# Fitting a helical minibinder to TsaE

How does a small protein grip a surface where oily side chains lie among acidic ones? Covering the oily groups is favorable, but pulling water away from the neighboring charges has a cost. That is the problem posed by this site on TsaE, a tRNA threonylcarbamoyladenosine biosynthesis protein from Gammaproteobacteria.

The target sequence: MEELIGEKETEDKAKNFASLIKGFKNSLLINLIGNLGAGKTTFVRGLIQELGFDEFVKSPTFTIVESYESDNLKVFHFDLYRIEDDRELQAIGVEDYLTEENAITLVEWPEKSKRYFNNPDYIIELNHCDNDEKRLINIIKDLRQ

The starting binder, 88 residues long: MSAQEALERMLAILEKRLGEVTSKRAKRQAKVNRLQVLKALGKPSEKELVRGIAAAIYEKMNEPSMADVYSPEGIRALKRYARIVMAN

Modelled complex:
Amino acid sequence: MEELIGEKETEDKAKNFASLIKGFKNSLLINLIGNLGAGKTTFVRGLIQELGFDEFVKSPTFTIVESYESDNLKVFHFDLYRIEDDRELQAIGVEDYLTEENAITLVEWPEKSKRYFNNPDYIIELNHCDNDEKRLINIIKDLRQ
Amino acid sequence: MSAQEALERMLAILEKRLGEVTSKRAKRQAKVNRLQVLKALGKPSEKELVRGIAAAIYEKMNEPSMADVYSPEGIRALKRYARIVMAN
């Protein structure tokens, strides 16, 4: 686990990660795991900014998903915190998002879905430390069997 | 106008347009907007949820891309009804 001090270090870590994955083919699924306040949305903001989007990034807790699209890249930011049933995801056509080419899908609270987001290419684990400014991050490539 | 009546009027606008949009991006956004209002209609006693949904729709209608999804008249009406919901 790596230590991050303040939002700037979390955003910088996300920007370095974005540079690492820019050569992806087809699509990527990235799950973000951590409690409220652990820095998941801060990490997503840094990642989306480095991928070339300058929109304001906030967690789509009420909107379920926010999309950032250009001619050659799509980013879908899901927040499942308020999801109670996979039928809500079905109603918005989640499978259409997951089958998009040239897309990066970022999922906060992926454990709220029983059916979707089960085979991520990366898992970003963020944990709050005793210090209010310190976070611990772990980046896991490919699901372990 | 009650919050419930405002939400019903919002739903009517969202559903009418959902059958008309042709772009894949606009259809995805229209489905999301519709689900939000349906959730608020189904949980009228959850005031924080209902107000949060209304606020989110209000802010979404300020995005330029919503012109691909709704008419100018529809956007103005959705914002007006969302404000009524937030005020209740």

Every structure and every verdict on binding here comes from computation, not measurement. The binder meets the site mainly through its second and third helices. Each variant is made from, and compared with, the best design so far, called the working design. Mutations are always in the binder.

1. What does Arg28Lys/Lys60Gln do? Arg28, on helix 2, forms salt bridges with target Glu69 and Glu100 and rests against Phe76 and Tyr97, while Lys60, on helix 3, pairs with target Glu66. The variant is predicted to bind far worse, and no reliable bound arrangement emerges. Losing arginine's broad charged tip, the charge at position 60, or both could be responsible.

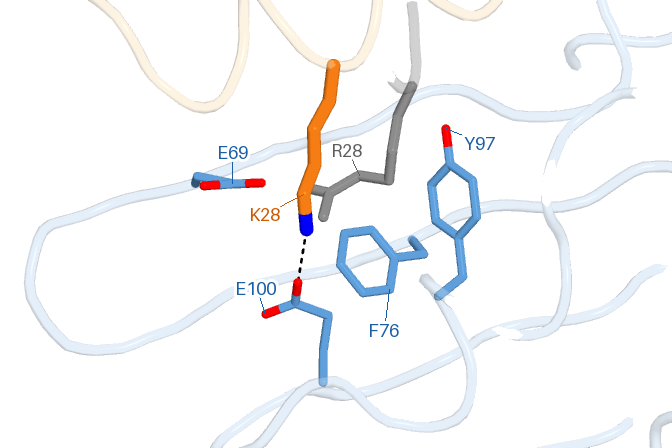
Arg28Lys is shown with the old side chain in gray, the new one in orange, and target Glu69, Phe76, Tyr97 and Glu100 in blue. In every panel, a dashed line is a polar contact in that particular model; the text counts only contacts that most of the models share.

2. How does Lys43Leu/Gly52Met fare? Lys43 reaches from a loop to pair with target Glu84, and Gly52, on helix 3, grazes target Phe62. This is a far poorer predicted binder, with no trustworthy placement on the target. Leucine cannot make the salt bridge, and methionine may crowd a spot where glycine needs little room.

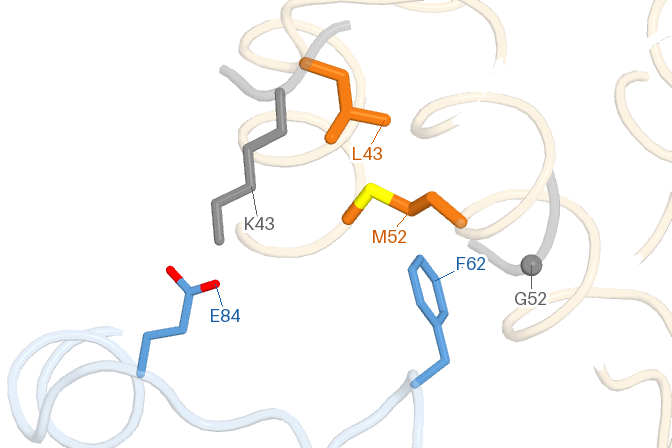
Lys43Leu and Gly52Met appear with target Phe62 and Glu84.

3. What comes of Lys31Arg/Gly74Asp? Lys31, on helix 2, lies against target Ile92, while Gly74, on helix 5, has no lasting target contact. The pair is predicted to strengthen binding, and both mutations enter the working design. Arg31 keeps the Ile92 contact and adds a salt bridge to target Asp96, although binder Arg25 loses its bridge to target Glu69. Since Asp74 makes no steady contact, arginine's longer reach is the likelier explanation, but the two effects are not separated.

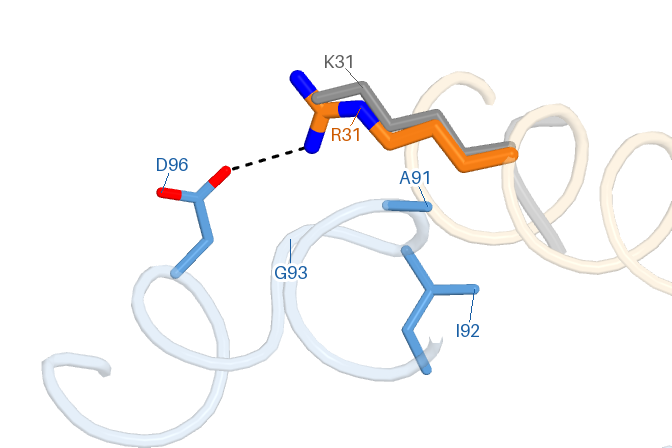
Lys31Arg is drawn beside target Ala91, Ile92, Gly93 and Asp96.

4. What happens with the larger side chains of Gln36Trp/Gly52Ser? In the working design, Gln36 on helix 2 hydrogen-bonds to the backbone of target Phe62, the residue that Gly52 brushes. The variant is predicted to bind much worse. Trp36 bonds to the backbone of target Phe62 and Thr63 and leans on Thr63, while Ser52 meets Phe62. These added contacts do not explain the loss.

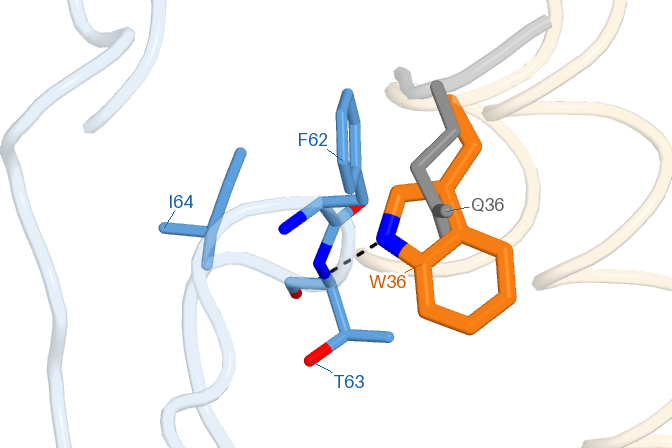
Gln36Trp is shown with target Phe62, Thr63 and Ile64.

5. How does the interface respond to Asn33Gln/Leu49Phe? Asn33, on helix 2, has no regular partner, whereas Leu49, on helix 3, sits against target Phe62 and Arg82. The result is a better predicted binder, and both mutations are carried forward. Phe49 keeps the same partners, binder Ile53 now reaches target Phe62, and Gln33 stays out of steady contact. An aromatic ring may fit better between the target's ring and arginine, though an indirect contribution from Gln33 remains possible.

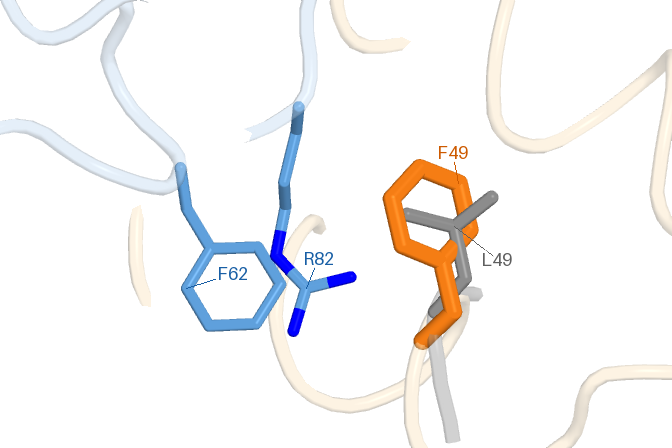
Leu49Phe appears beside target Phe62 and Arg82.

6. What is the effect of Arg28Glu/Ile53Leu? Arg28 now bonds to the backbone of target Asp96, lies along Tyr97 and pairs with Glu100; binder Ile53 touches target Phe62. The mutations are predicted to weaken binding. Glu28 still meets Tyr97 but brings a negative charge close to Asp96 and Glu100, while Leu53 retains the Phe62 contact. Repulsion is a likely cause, perhaps softened as binder Arg25 picks up salt bridges to target Glu69 and Glu100, despite nearing target Lys74.

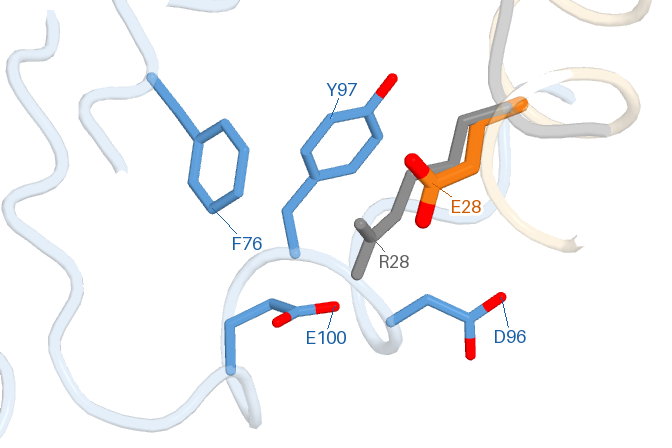
Arg28Glu is drawn among target Phe76, Asp96, Tyr97 and Glu100.

7. Where does Arg25Tyr/Arg34Glu lead? Both arginines are on helix 2, with Arg25 resting on target Glu69 and Arg34 just reaching target Ala91. This variant is a poorer predicted binder. Tyr25 only skims Glu69, and Glu34 has no stable contact. Removing two positive charges and adding a negative one plausibly reduces attraction to this acidic surface, even though neither arginine is in a salt bridge with it.

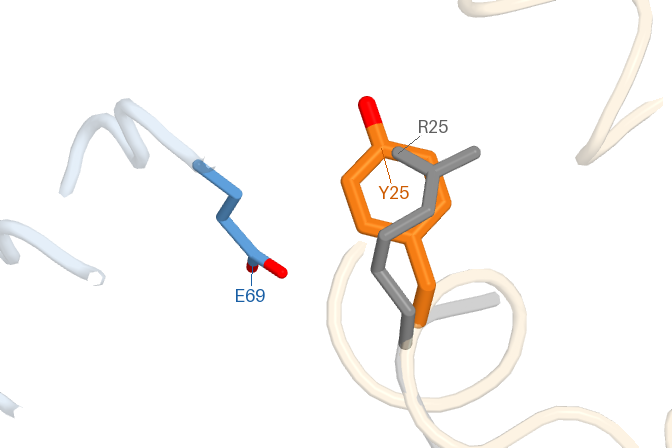
Arg25Tyr is shown next to target Glu69.

8. What about Lys24Ile/Val32Ile, also on helix 2? Lys24 forms a salt bridge with target Glu100, and Val32 contacts target Ile92. The pair is predicted to be harmless but brings no clear gain, so the working design stays as it is. Ile24 gives up the bridge and grazes target Asp96, while Ile32 spans target Thr63, Val65 and Ile92. Extra packing may offset the lost charge pair, or neither change may matter much.

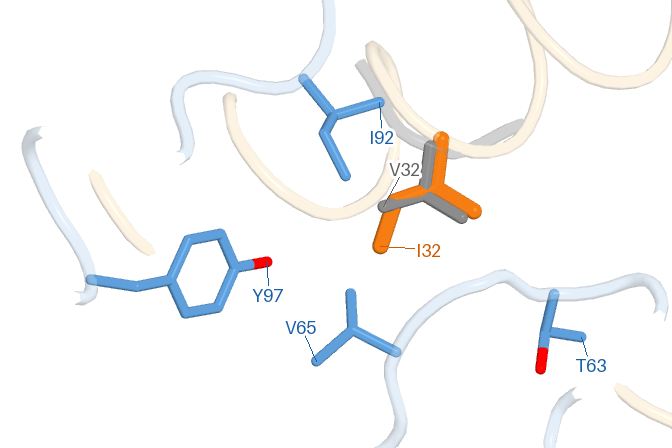
Val32Ile appears with target Thr63, Val65, Ile92 and Tyr97.

9. How does Lys43Leu/Ala77Glu compare? Lys43 pairs with target Glu84, and Ala77, on helix 5, has no consistent target contact. The variant is predicted to bind worse. Neither new residue engages the target steadily. Both variants containing Lys43Leu lose ground, which suggests that the loop's salt bridge is useful, although each carries a second mutation.

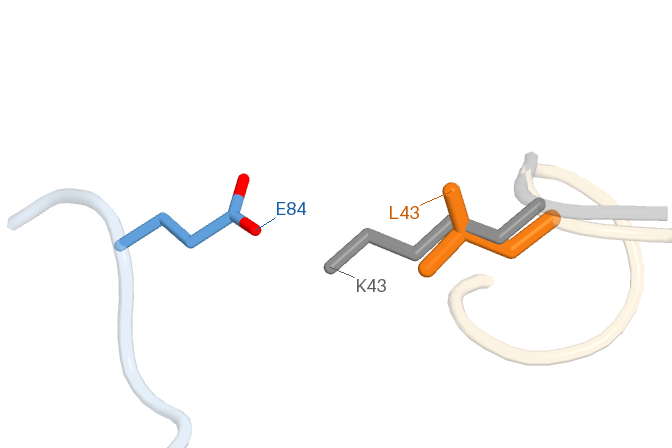
Lys43Leu is drawn beside target Glu84.

10. What follows from Arg31Leu/Lys60Tyr? Arg31 touches target Ile92 and pairs with Asp96, while Lys60 pairs with target Glu66. Together the mutations are predicted to be very harmful. Leu31 keeps the Ile92 contact, Tyr60 meets target Thr63 and hydrogen-bonds to Glu66, and binder Glu63 is no longer close to Glu66's like charge. Apparently none of this makes up for two missing salt bridges.

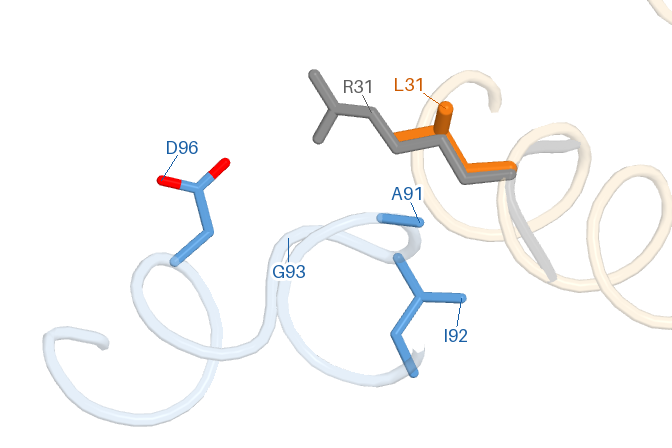
Arg31Leu is shown with target Ala91, Ile92, Gly93 and Asp96.

11. What does Arg28Val/Arg31His bring? These arginines sit about a helical turn apart and between them contact target Ile92, Asp96, Tyr97 and Glu100. The variant is a much poorer predicted binder. Its position on the target is too uncertain to read contacts from, but short, nonpolar valine and mostly neutral histidine are probably poor partners for the two acids.

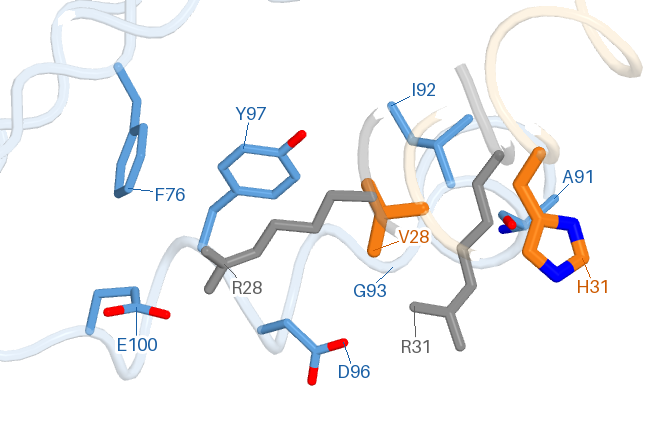
Arg28Val and Arg31His appear with target Phe76, Ala91, Ile92, Gly93, Asp96, Tyr97 and Glu100.

12. How does Phe49His/Lys60Glu play out? Phe49 nestles against target Phe62 and Arg82, and Lys60 balances the charge of target Glu66. The pair is predicted to weaken binding sharply. His49 scarcely reaches either partner, while Glu60 lies on target Thr63 with its negative charge near Glu66. Looser packing and repulsion could both contribute.

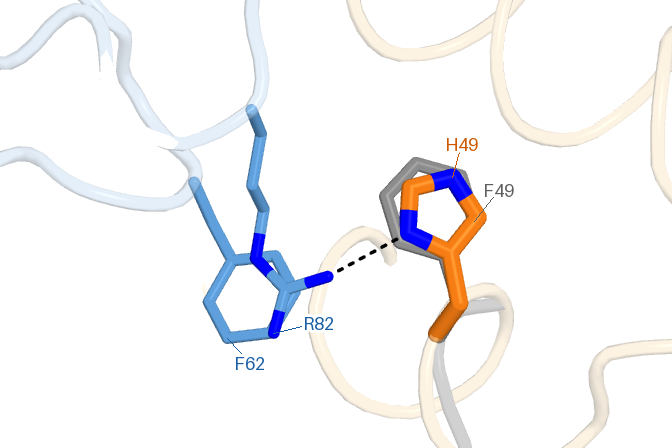
Phe49His is drawn with target Phe62 and Arg82.

13. What changes with Arg34Ile/Ala56Asn? Arg34 lightly touches target Ala91, and Ala56, on helix 3, brushes target Phe62 and Thr63. The variant is predicted to bind worse. Ile34 has no steady contact, and Asn56 presses on Phe62. Elsewhere, binder Arg28 trades its bond to target Asp96 for contacts with Glu69 and Phe76, and binder Val32 gains target Thr63. Binder Leu35 loses target Ile64, and Gln36 loses its backbone bond. The larger residue at 56 may be nudging the binder into a less favorable position.

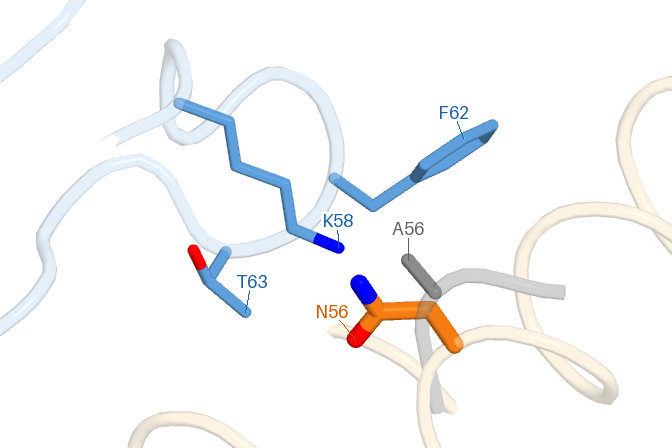
Ala56Asn is shown near target Lys58, Phe62 and Thr63.

14. What results from Arg31Ala/Leu35Met? Arg31 engages target Ile92 and Asp96, while Leu35, a turn further along helix 2, fits among target Ile64, Glu88 and Ile92. The combination is predicted to be harmful. Ala31 only grazes target Ala91 and Ile92, and Met35 keeps Glu88 and Ile92 but misses Ile64. The lost salt bridge and packing probably outweigh a new contact between binder Gln36 and target Thr63.

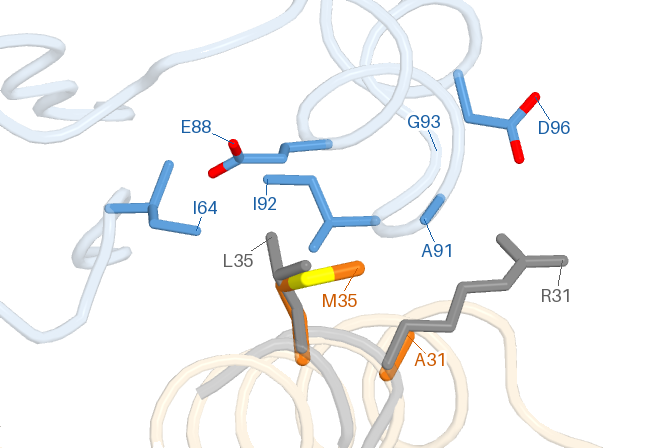
Leu35Met and Arg31Ala appear with target Ile64, Glu88, Ala91, Ile92, Gly93 and Asp96.

15. How does Arg31Trp/Gln36Ser turn out? Arg31 spans target Ile92 and Asp96, and Gln36 bonds to the backbone of target Phe62. This is a far poorer predicted binder. Trp31 covers target Ile92 and Gly93, Ser36 preserves the backbone bond, and binder Val32 gains target Thr63. The Asp96 salt bridge is the clearest loss, but Ala31 lacks it too with a smaller penalty, so tryptophan's bulk or serine's shortness may add to the cost.

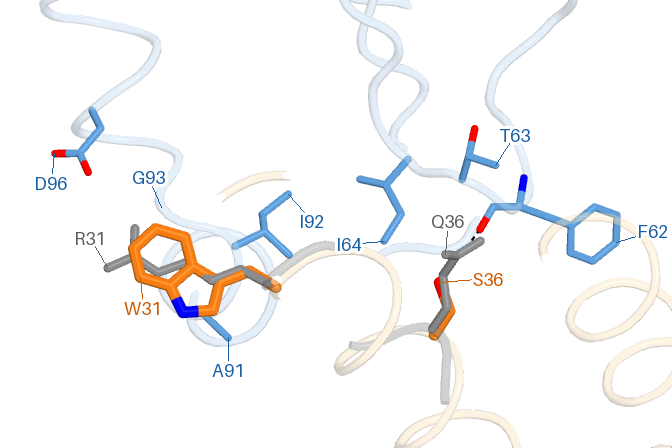
Arg31Trp and Gln36Ser are drawn with target Phe62, Thr63, Ile64, Ala91, Ile92, Gly93 and Asp96.

16. What happens with Gln36Leu/Lys39Arg? Gln36 bonds to the target backbone at Phe62; Lys39, also on helix 2, does so at Arg82 and pairs with target Glu88. The variant is predicted to bind far worse. Arg39 keeps both polar links, but Leu36 merely rests on target Thr63. Binder Ile53 loses target Phe62, and binder Arg28 again shifts from target Asp96 toward Glu69 and Phe76. Losing glutamine's particular shape and polarity may be the problem, though the bulkier arginine could also disturb the fit.

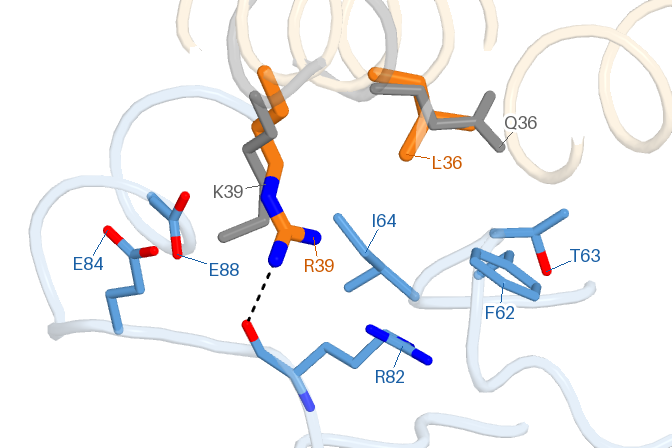
Lys39Arg and Gln36Leu are shown with target Phe62, Thr63, Ile64, Arg82, Glu84 and Glu88.

17. What does Lys39Ile/Ile53Val do? Lys39 links to target Glu88 and the backbone of Arg82, while Ile53 lies against target Phe62. The mutations are predicted to weaken binding greatly. Ile39 still touches Glu88 but makes neither polar link, and the shorter Val53 hardly reaches Phe62. Both losses plausibly matter.

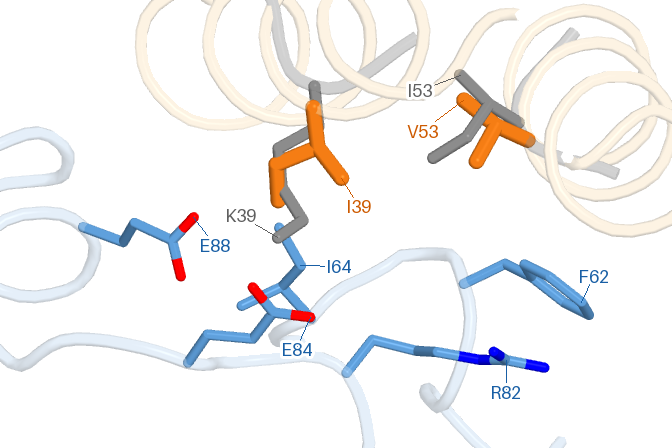
Lys39Ile and Ile53Val appear with target Phe62, Ile64, Arg82, Glu84 and Glu88.

The best design overall is variant 5, carrying Lys31Arg/Asn33Gln/Leu49Phe/Gly74Asp. It is a far better predicted binder than the starting design, and its interface is modelled with confidence.

Its sequence: MSAQEALERMLAILEKRLGEVTSKRAKRQARVQRLQVLKALGKPSEKEFVRGIAAAIYEKMNEPSMADVYSPEDIRALKRYARIVMAN

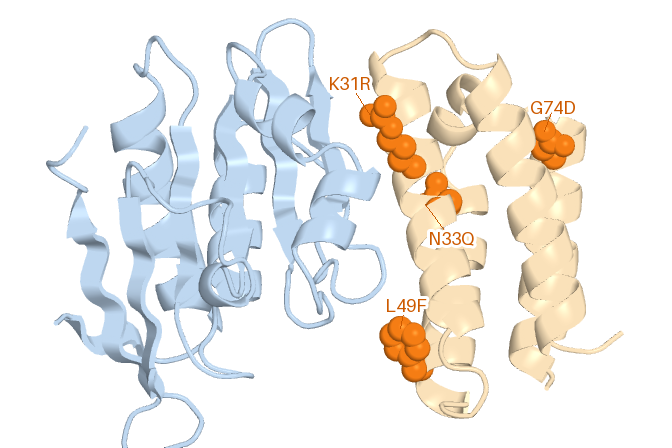
The final complex shows the target in pale blue and the binder in pale orange, with side chains that differ from the start as orange spheres.

So what does this target want? Because the mutations come in pairs, preferences at single positions are inferences. The predictions favor positive side chains facing the target's acids: binder Arg28 at Glu100, Arg31 at Asp96, Lys39 at Glu88, Lys43 at Glu84 and Lys60 at Glu66. Binder Lys24 looks more dispensable, at least alongside Val32Ile.

They also favor well-fitted nonpolar groups between those charges. Binder Leu35 covers target Ile64 and Ile92, with valine or isoleucine nearby at position 32, while binder Phe49 and Ile53 gather around target Phe62. Glutamine appears to suit binder position 36, since every variant replacing it is predicted to bind far worse, even when the backbone hydrogen bond survives.

The predictions argue against acids at binder positions 28 and 60, against exchanging the main salt bridges for nonpolar contacts, and against enlarging binder Gly52 or Ala56 beside target Phe62. On this surface, they reward matching charge and shape more than simply touching more of the target.